The target is a peptidylprolyl isomerase from Protostomia, possibly a single domain of it: MGVEVETICAGDGSTFPKTGQTVSVHYTGTLTNGTKFDSSRDRGKPFKFRIGKGEVIKGWDVGVAQMSVGQRAKLTCSPDFAYGSRGHPGVIPPNATLIFDVELLGLE

The starting binder is a nanobody (VHH), numbered sequentially along its chain: QVQLQESGGGLVQPGGSLRLSCAASGTYDIYGIMGWYRQAPGKERELVASINSYGRAYYAESVEGRFTISRDNVKNTLYLQMNSLKPEDTAMYYCRDLMRLSWGQGTQVTVSS

The predicted pose of the binder on its target:
Amino acid sequence: MGVEVETICAGDGSTFPKTGQTVSVHYTGTLTNGTKFDSSRDRGKPFKFRIGKGEVIKGWDVGVAQMSVGQRAKLTCSPDFAYGSRGHPGVIPPNATLIFDVELLGLE
Amino acid sequence: QVQLQESGGGLVQPGGSLRLSCAASGTYDIYGIMGWYRQAPGKERELVASINSYGRAYYAESVEGRFTISRDNVKNTLYLQMNSLKPEDTAMYYCRDLMRLSWGQGTQVTVSS
């Protein structure tokens, strides 16, 4: 249970997000059956959030904090680190494990 | 911080209409999966309507055909048009990005005669 971080492409190995920093990512989110539910790459605009502040699902706060700038990783988020038993009707089923292909583009 | 601000609530008679607005400020946007939620007294928050990145909308059964979610990317604003309002629609209404978990103050909608 939690988040697994599997490196796709290495980052710089030294510049890691600190709690409260604004991070900039590209992501593609899929269900375990491969269905894409969202992607910042399709919009062509990076997604920004303050890390470690509960602004995003726990899997991202924990998982992205383990990434260095430039890293691309697969984050596999258990339901309790994502949207839990409620999900998001029409998009995320109840008790769904979510897979995110995340690239950490930069910090502010 | 990212802020979403709901407005447009009020007191209306059954059968009436209201248009809620949700304005995003700062460098963040509302182009992802967005939703309108509501919470009646003593109840849990529930999703009322959502719109995905491609403009496809989902509605809770209780509001389908009466509510319309929409988005204005130039104004960075999400809307909920609420028609044929019923007393059961009385609640505090909130907007939220699916990918962002913080809640605003909400806007109160009260439907009573």

None of these binders has been made or assayed, and all structures and binding effects are predictions.

The first mutant carries L101R in CDR3, where Leu101 rests against target Glu55, Val56 and Ile57 and shares a backbone hydrogen bond with Glu55. Relative to the starting design, the substitution leaves the predicted association about the same, so that design remains the incumbent, the best so far. Arg101 keeps these contacts, and binder Thr27 gains one with target Lys48. The aliphatic stem of arginine probably stands in for leucine.

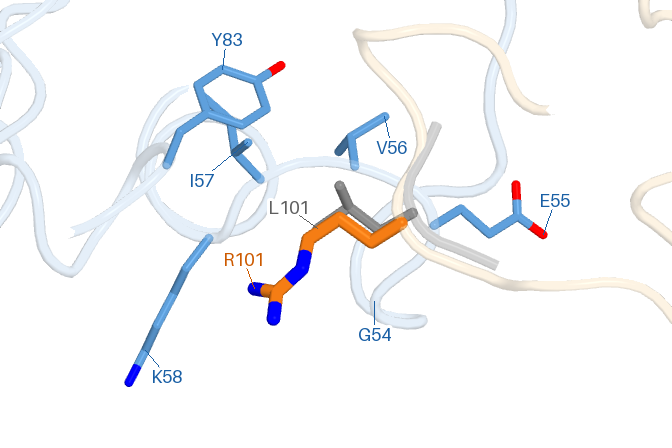
L101R near target Glu55, Val56 and Ile57, with the old side chain in gray, the new one in orange and target residues in blue. These views use one predicted model apiece and draw its polar contacts as dashes; the text counts only contacts that most of the models share.

The next mutant pairs S53R in CDR2 with R100P in CDR3. Ser53 hydrogen-bonds to target Asp38, while Arg100 lies against target Phe47 and bonds to the Lys48 backbone. According to the model, the pair likely diminishes binding greatly. No reliable bound arrangement emerges, so there are no contacts to explain the loss, and neither substitution can be blamed alone.

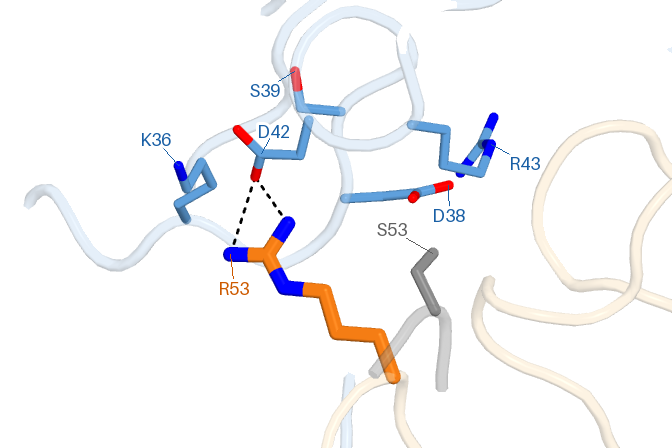
S53R near target Asp38, Ser39, Asp42 and Arg43.

Y54D replaces a CDR2 tyrosine that hydrogen-bonds to target Asp42. Next to the incumbent, this mutant is predicted to bind about equally well, and it is not retained. Asp54 makes no lasting target contact, and binder Ile33 loses touch with target Phe37. The tyrosine's hydrogen bond seems to contribute little.

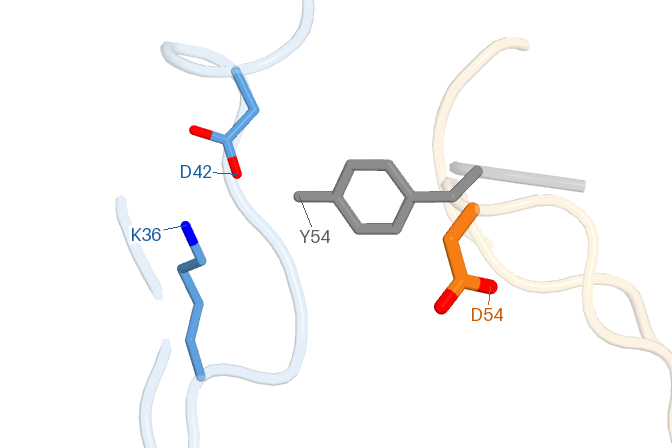
Y54D with target Lys36 and Asp42.

L101W enlarges the CDR3 leucine that meets target Glu55, Val56 and Ile57. The substitution appears detrimental to modelled binding. Trp101 keeps the backbone bond and the contacts with Glu55 and Val56, but touches target Tyr83 instead of Ile57. A rigid indole may fit this surface less well than the more flexible leucine or arginine.

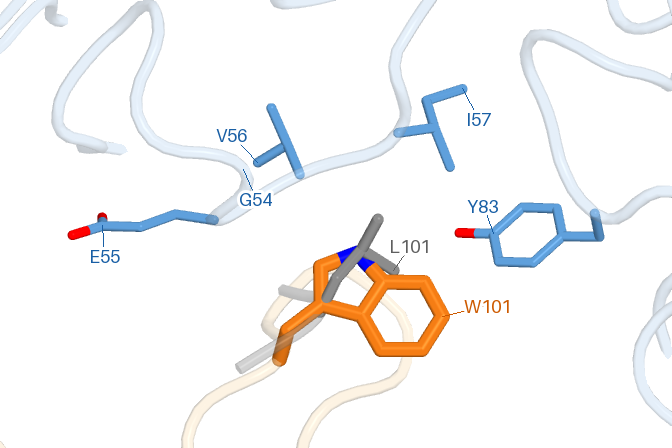
L101W with target Glu55, Val56, Ile57 and Tyr83.

I33Y alters a CDR1 residue nestled against target Phe37, Asp38 and Val91. By prediction, it may render the binder less potent at binding than the incumbent. Tyr33 retains only the Val91 contact, suggesting that the ring cannot settle into the space that the compact isoleucine fills.

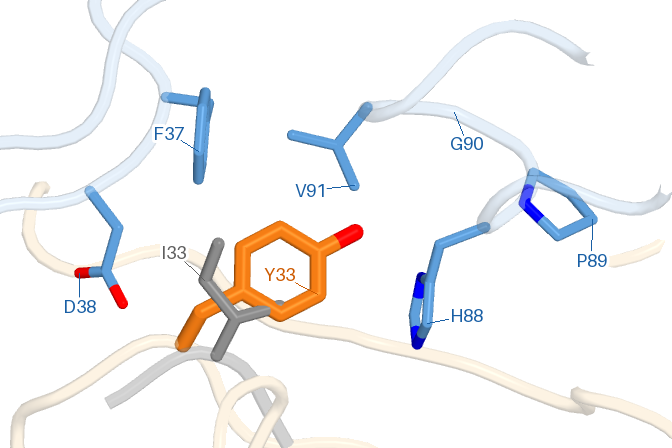
I33Y with target Phe37, Asp38 and Val91.

L98R changes a CDR3 leucine that leans on target Tyr83 and His88 and bonds to Tyr83 through its own backbone. Relative to the incumbent, it weakens the computed association. Arg98 preserves those interactions and adds hydrogen bonds to target His88 and the Gly87 backbone, so the contacts alone do not explain the result. Partly burying a charge may cost more than the new bonds return.

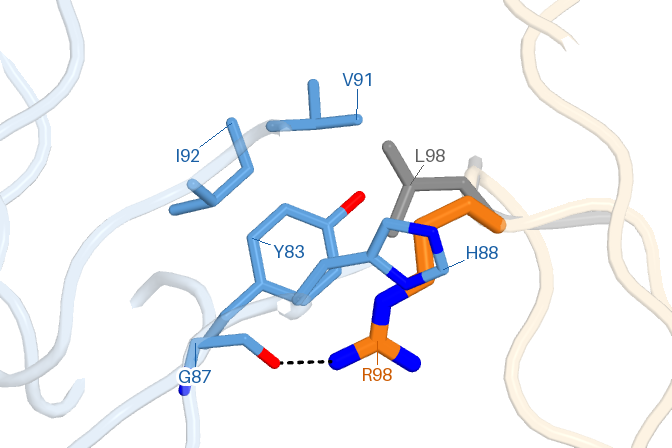
L98R with target Tyr83, Gly87 and His88.

A57L lengthens a CDR2 side chain that has no persistent contact with the target. From what the model says, it likely enhances binding, and this mutant becomes the incumbent. Leu57 also makes no persistent target contact, leaving the gain unexplained at the interface. An indirect effect on the shape of CDR2 is one possibility.

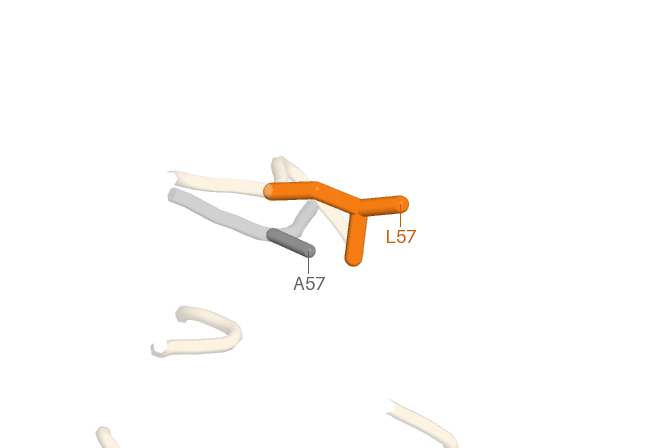
A57L, with no target residue near enough to be drawn.

Y54E and R100H are introduced together. Binder Tyr54 touches and hydrogen-bonds to target Asp42, and binder Arg100 engages target Phe47 and the Lys48 backbone. Next to the incumbent, the double mutant is predicted to bind better, and both substitutions are carried forward. Glu54 forms a salt bridge with target Lys36, despite lying against the like-charged Asp42, while His100 keeps the arginine's contacts.

Elsewhere, binder Gln1 bonds to target Glu55, and binder Tyr28 reaches target Phe49 and the Arg50 backbone. Binder Ile33 loses target Phe37 and Val91, and binder Glu44 loses its salt bridge to target Arg86. Glutamate may reach a lysine that the shorter Asp54 cannot, but the gain cannot be assigned to either substitution alone.

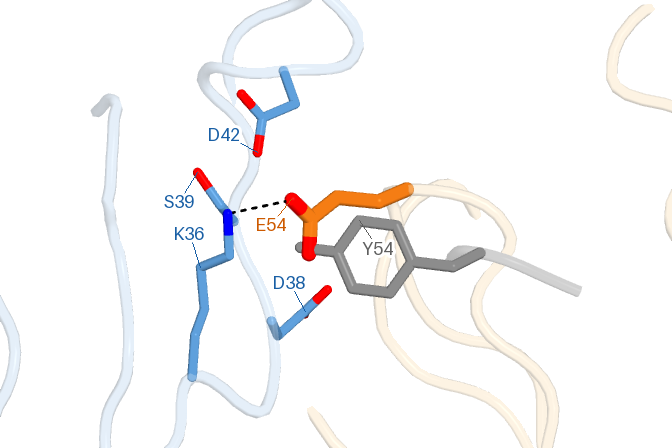
Y54E with target Lys36, Asp38 and Asp42.

L98I and H100Y both fall in CDR3, where Leu98 meets target Tyr83 and His88, and His100 meets target Phe47 and Lys48. The combination appears strongly detrimental to predicted binding. Both new residues keep the old contacts, and Ile98 adds target Val91. Binder Ile33 regains target Phe37 and Val91, but binder Gln1 and Tyr28 lose contacts with target Glu55, Lys48 and Phe49. These mixed changes do not clearly account for so large a loss or single out either substitution.

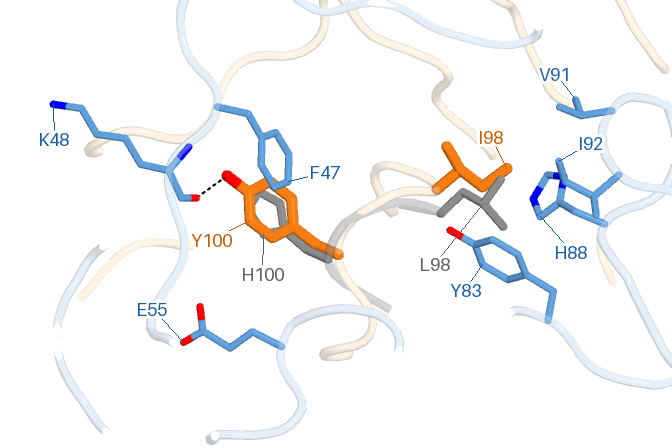
L98I and H100Y with target Phe47, Lys48, Tyr83, His88 and Val91.

I33N puts a polar amide in place of the CDR1 isoleucine, which now touches target Asp38 and His88 and bonds to Asp38 through its backbone. In the model, it may render the binder far less potent at binding than the incumbent. Asn33 bonds to the backbone of target Phe37 and touches Val91, and the binder shifts on the target. New salt bridges elsewhere do not compensate, which suggests that the nonpolar side chain helps seat the binder.

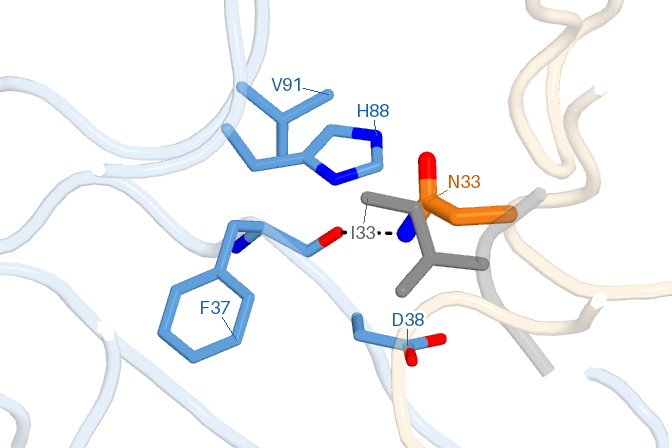
I33N with target Phe37, Asp38, His88 and Val91.

G32L in CDR1 is combined with M99I in CDR3. Gly32 only grazes target Tyr27, Asp38 and Arg43, whereas Met99 sits among the target aromatics Tyr27, Phe47 and Trp60. Relative to the incumbent, the pair greatly weakens the predicted association. Leu32 meets target Arg43 and Phe47, and Ile99 exchanges target Tyr27 for Val56. Branched isoleucine may fit the aromatic pocket less well, or the added leucine may crowd its rim, but the two effects cannot be separated.

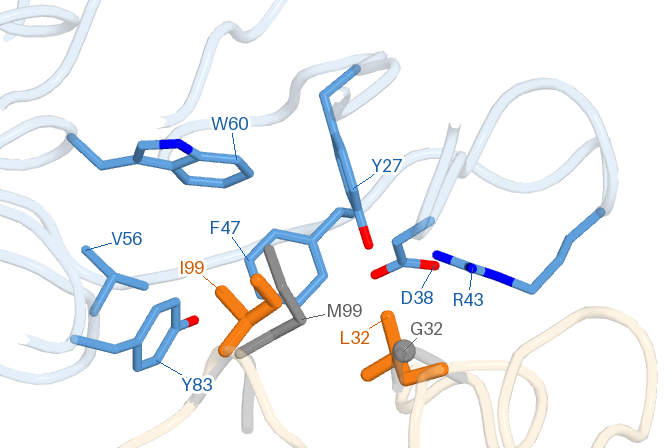
G32L and M99I with target Tyr27, Arg43, Phe47, Val56 and Trp60.

Y31D replaces a CDR1 tyrosine that lies along target Arg43 and Lys45 and bonds to Arg43 through its backbone. The model indicates that it likely enhances binding, and it joins the incumbent. Asp31 stays against Arg43 and forms salt bridges with both basic residues, while binder Ser53 gains a bond to the backbone of target Ser39. A carboxylate probably complements this positive patch better than an aromatic ring does.

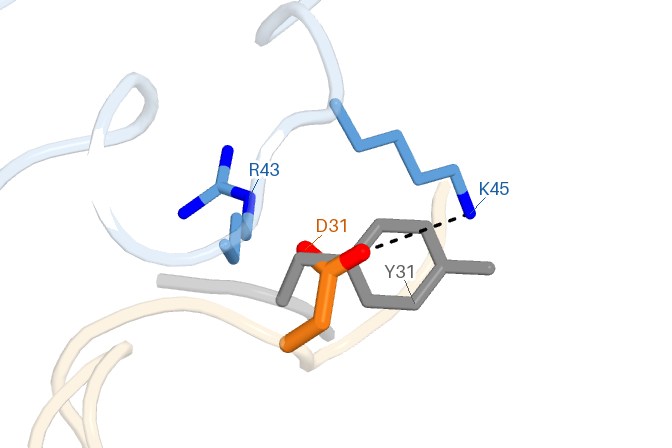
Y31D with target Arg43 and Lys45.

G35H adds a side chain to a CDR1 position that only brushes target His88. Next to the incumbent, this mutant is expected to bind far worse. His35 touches and hydrogen-bonds to His88, but binder Asp31 loses its salt bridge to target Lys45, and binder Tyr28 leaves target Lys48 and Phe49. Added bulk in an already occupied region may disturb the fit further away.

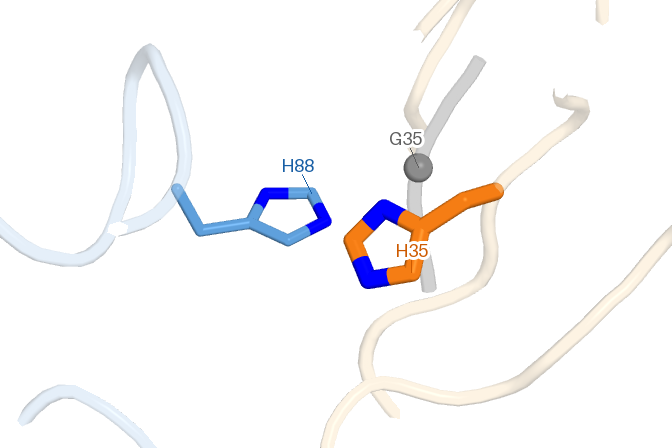
G35H with target His88.

N52R alters a CDR2 asparagine that hydrogen-bonds to the backbone of target Phe37. It appears highly detrimental to computed binding. Arg52 bonds to the backbone of target Gly90 instead, and binder Ile33 loses its backbone bond to target Asp38. The long side chain probably cannot reproduce the close approach that asparagine makes to this target strand.

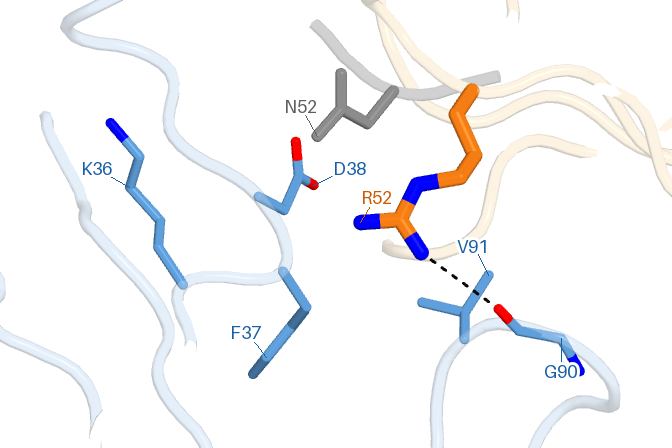
N52R with target Phe37, Asp38 and Gly90.

I33N recurs, now in the incumbent carrying Asp31, where Ile33 still contacts target Asp38 and His88. The prediction is that it may leave the binder far less potent at binding. Asn33 hydrogen-bonds to target Asp38 and the Phe37 backbone but gives up the isoleucine's packing, and binder Asp31 loses its salt bridge to target Arg43. In both backgrounds, polar bonds seem a poor exchange for a close nonpolar fit.

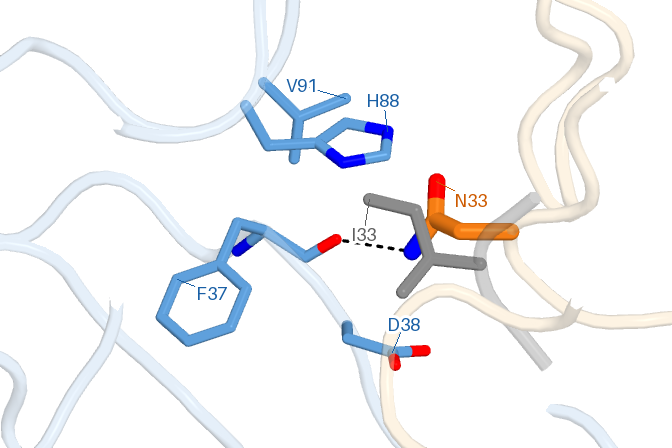
I33N alongside target Phe37, Asp38, His88 and Val91.

L101E places an acid at the CDR3 position that now contacts target Glu55, Val56, Ile57 and Tyr83. Relative to the incumbent, it sharply weakens the modelled association. Glu101 keeps the same neighbours, but binder Ile33, Asn52 and Ser53 lose hydrogen bonds to target Phe37 and Asp38. Since arginine is tolerated here in the starting design, the likely problem is specifically a negative charge beside Glu55 and its nonpolar neighbours.

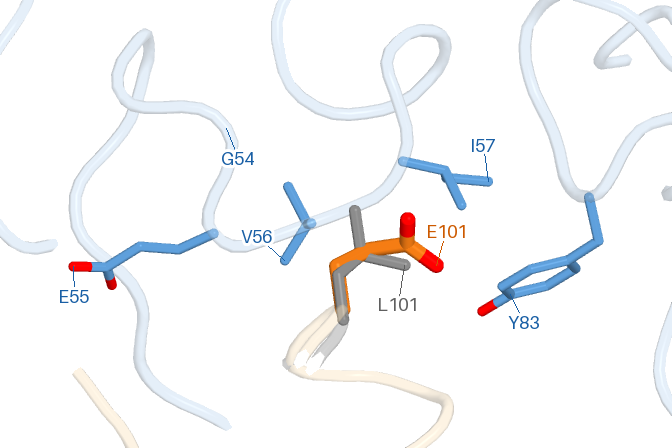
L101E with target Glu55, Val56, Ile57 and Tyr83.

Y28D replaces a CDR1 tyrosine that rests on target Lys48 and Phe49. From what the model says, it likely has little effect on binding, and the incumbent stands. Asp28 only skims target Lys45. Binder Ser53 trades its bond to target Ser39 for one to Tyr27, while binder Asp29 and His100 lose polar links to target Lys45 and Lys48, respectively. The Tyr28 contacts seem dispensable, so their loss in earlier mutants is unlikely to explain those results by itself.

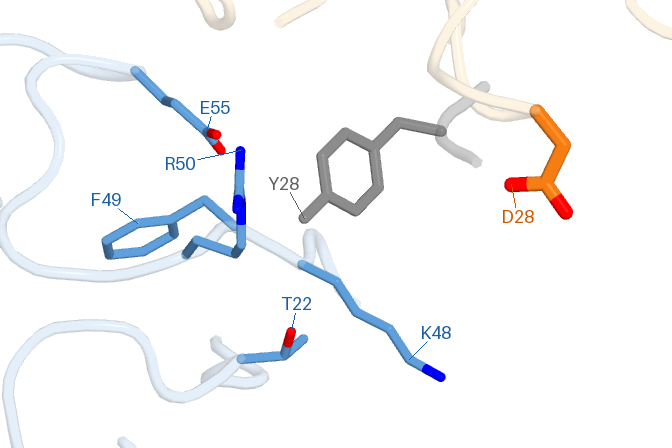
Y28D with target Lys48, Phe49 and Arg50.

The best design overall carries Y31D, Y54E, A57L and R100H, and is predicted to bind far better than the start, with a confidently modelled interface: QVQLQESGGGLVQPGGSLRLSCAASGTYDIDGIMGWYRQAPGKERELVASINSEGRLYYAESVEGRFTISRDNVKNTLYLQMNSLKPEDTAMYYCRDLMHLSWGQGTQVTVSS

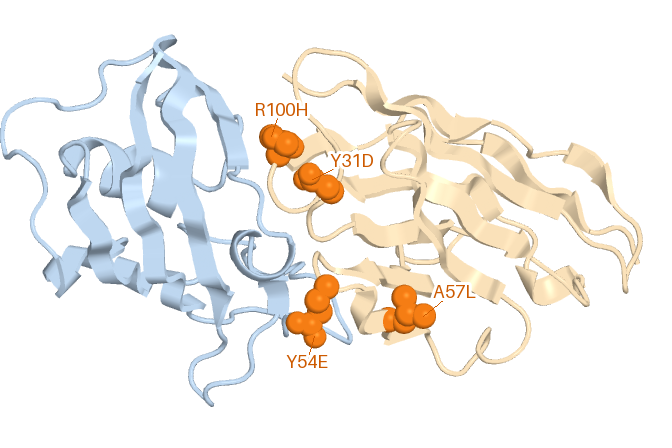
The whole final complex, with the target in pale blue, the binder in pale orange and the side chains that differ from the start as orange spheres.

The predictions favor a binder whose CDR3 presents medium-sized nonpolar side chains to the target's hydrophobic surface. Binder Leu98 lies against target Tyr83 and His88, binder Met99 among target Tyr27, Phe47 and Trp60, and binder Leu101 beside target Val56 and Ile57. Along target Phe37 and Asp38, they favor a compact hydrophobic residue at binder position 33 and a short hydrogen-bonding one at 52. Binder Ser53 also bonds there, although, like Met99, it is never varied alone. Binder Tyr37, Leu47 and Ser50, all unchanged, help enclose target His88.

Around this core, the predictions favor acids facing the target's basic residues, most clearly binder Asp31 opposite target Arg43 and Lys45. Binder Glu54, opposite target Lys36, is supported only jointly with binder His100, and binder Leu57 helps for reasons the contacts do not show. On the binder, the changes to avoid are tyrosine or asparagine at 33, bulk at Gly35, arginine at 52 or 98, and tryptophan or an acid at 101. Extra hydrogen bonds do not reliably improve predicted binding when they come with a poorer match in size or polarity.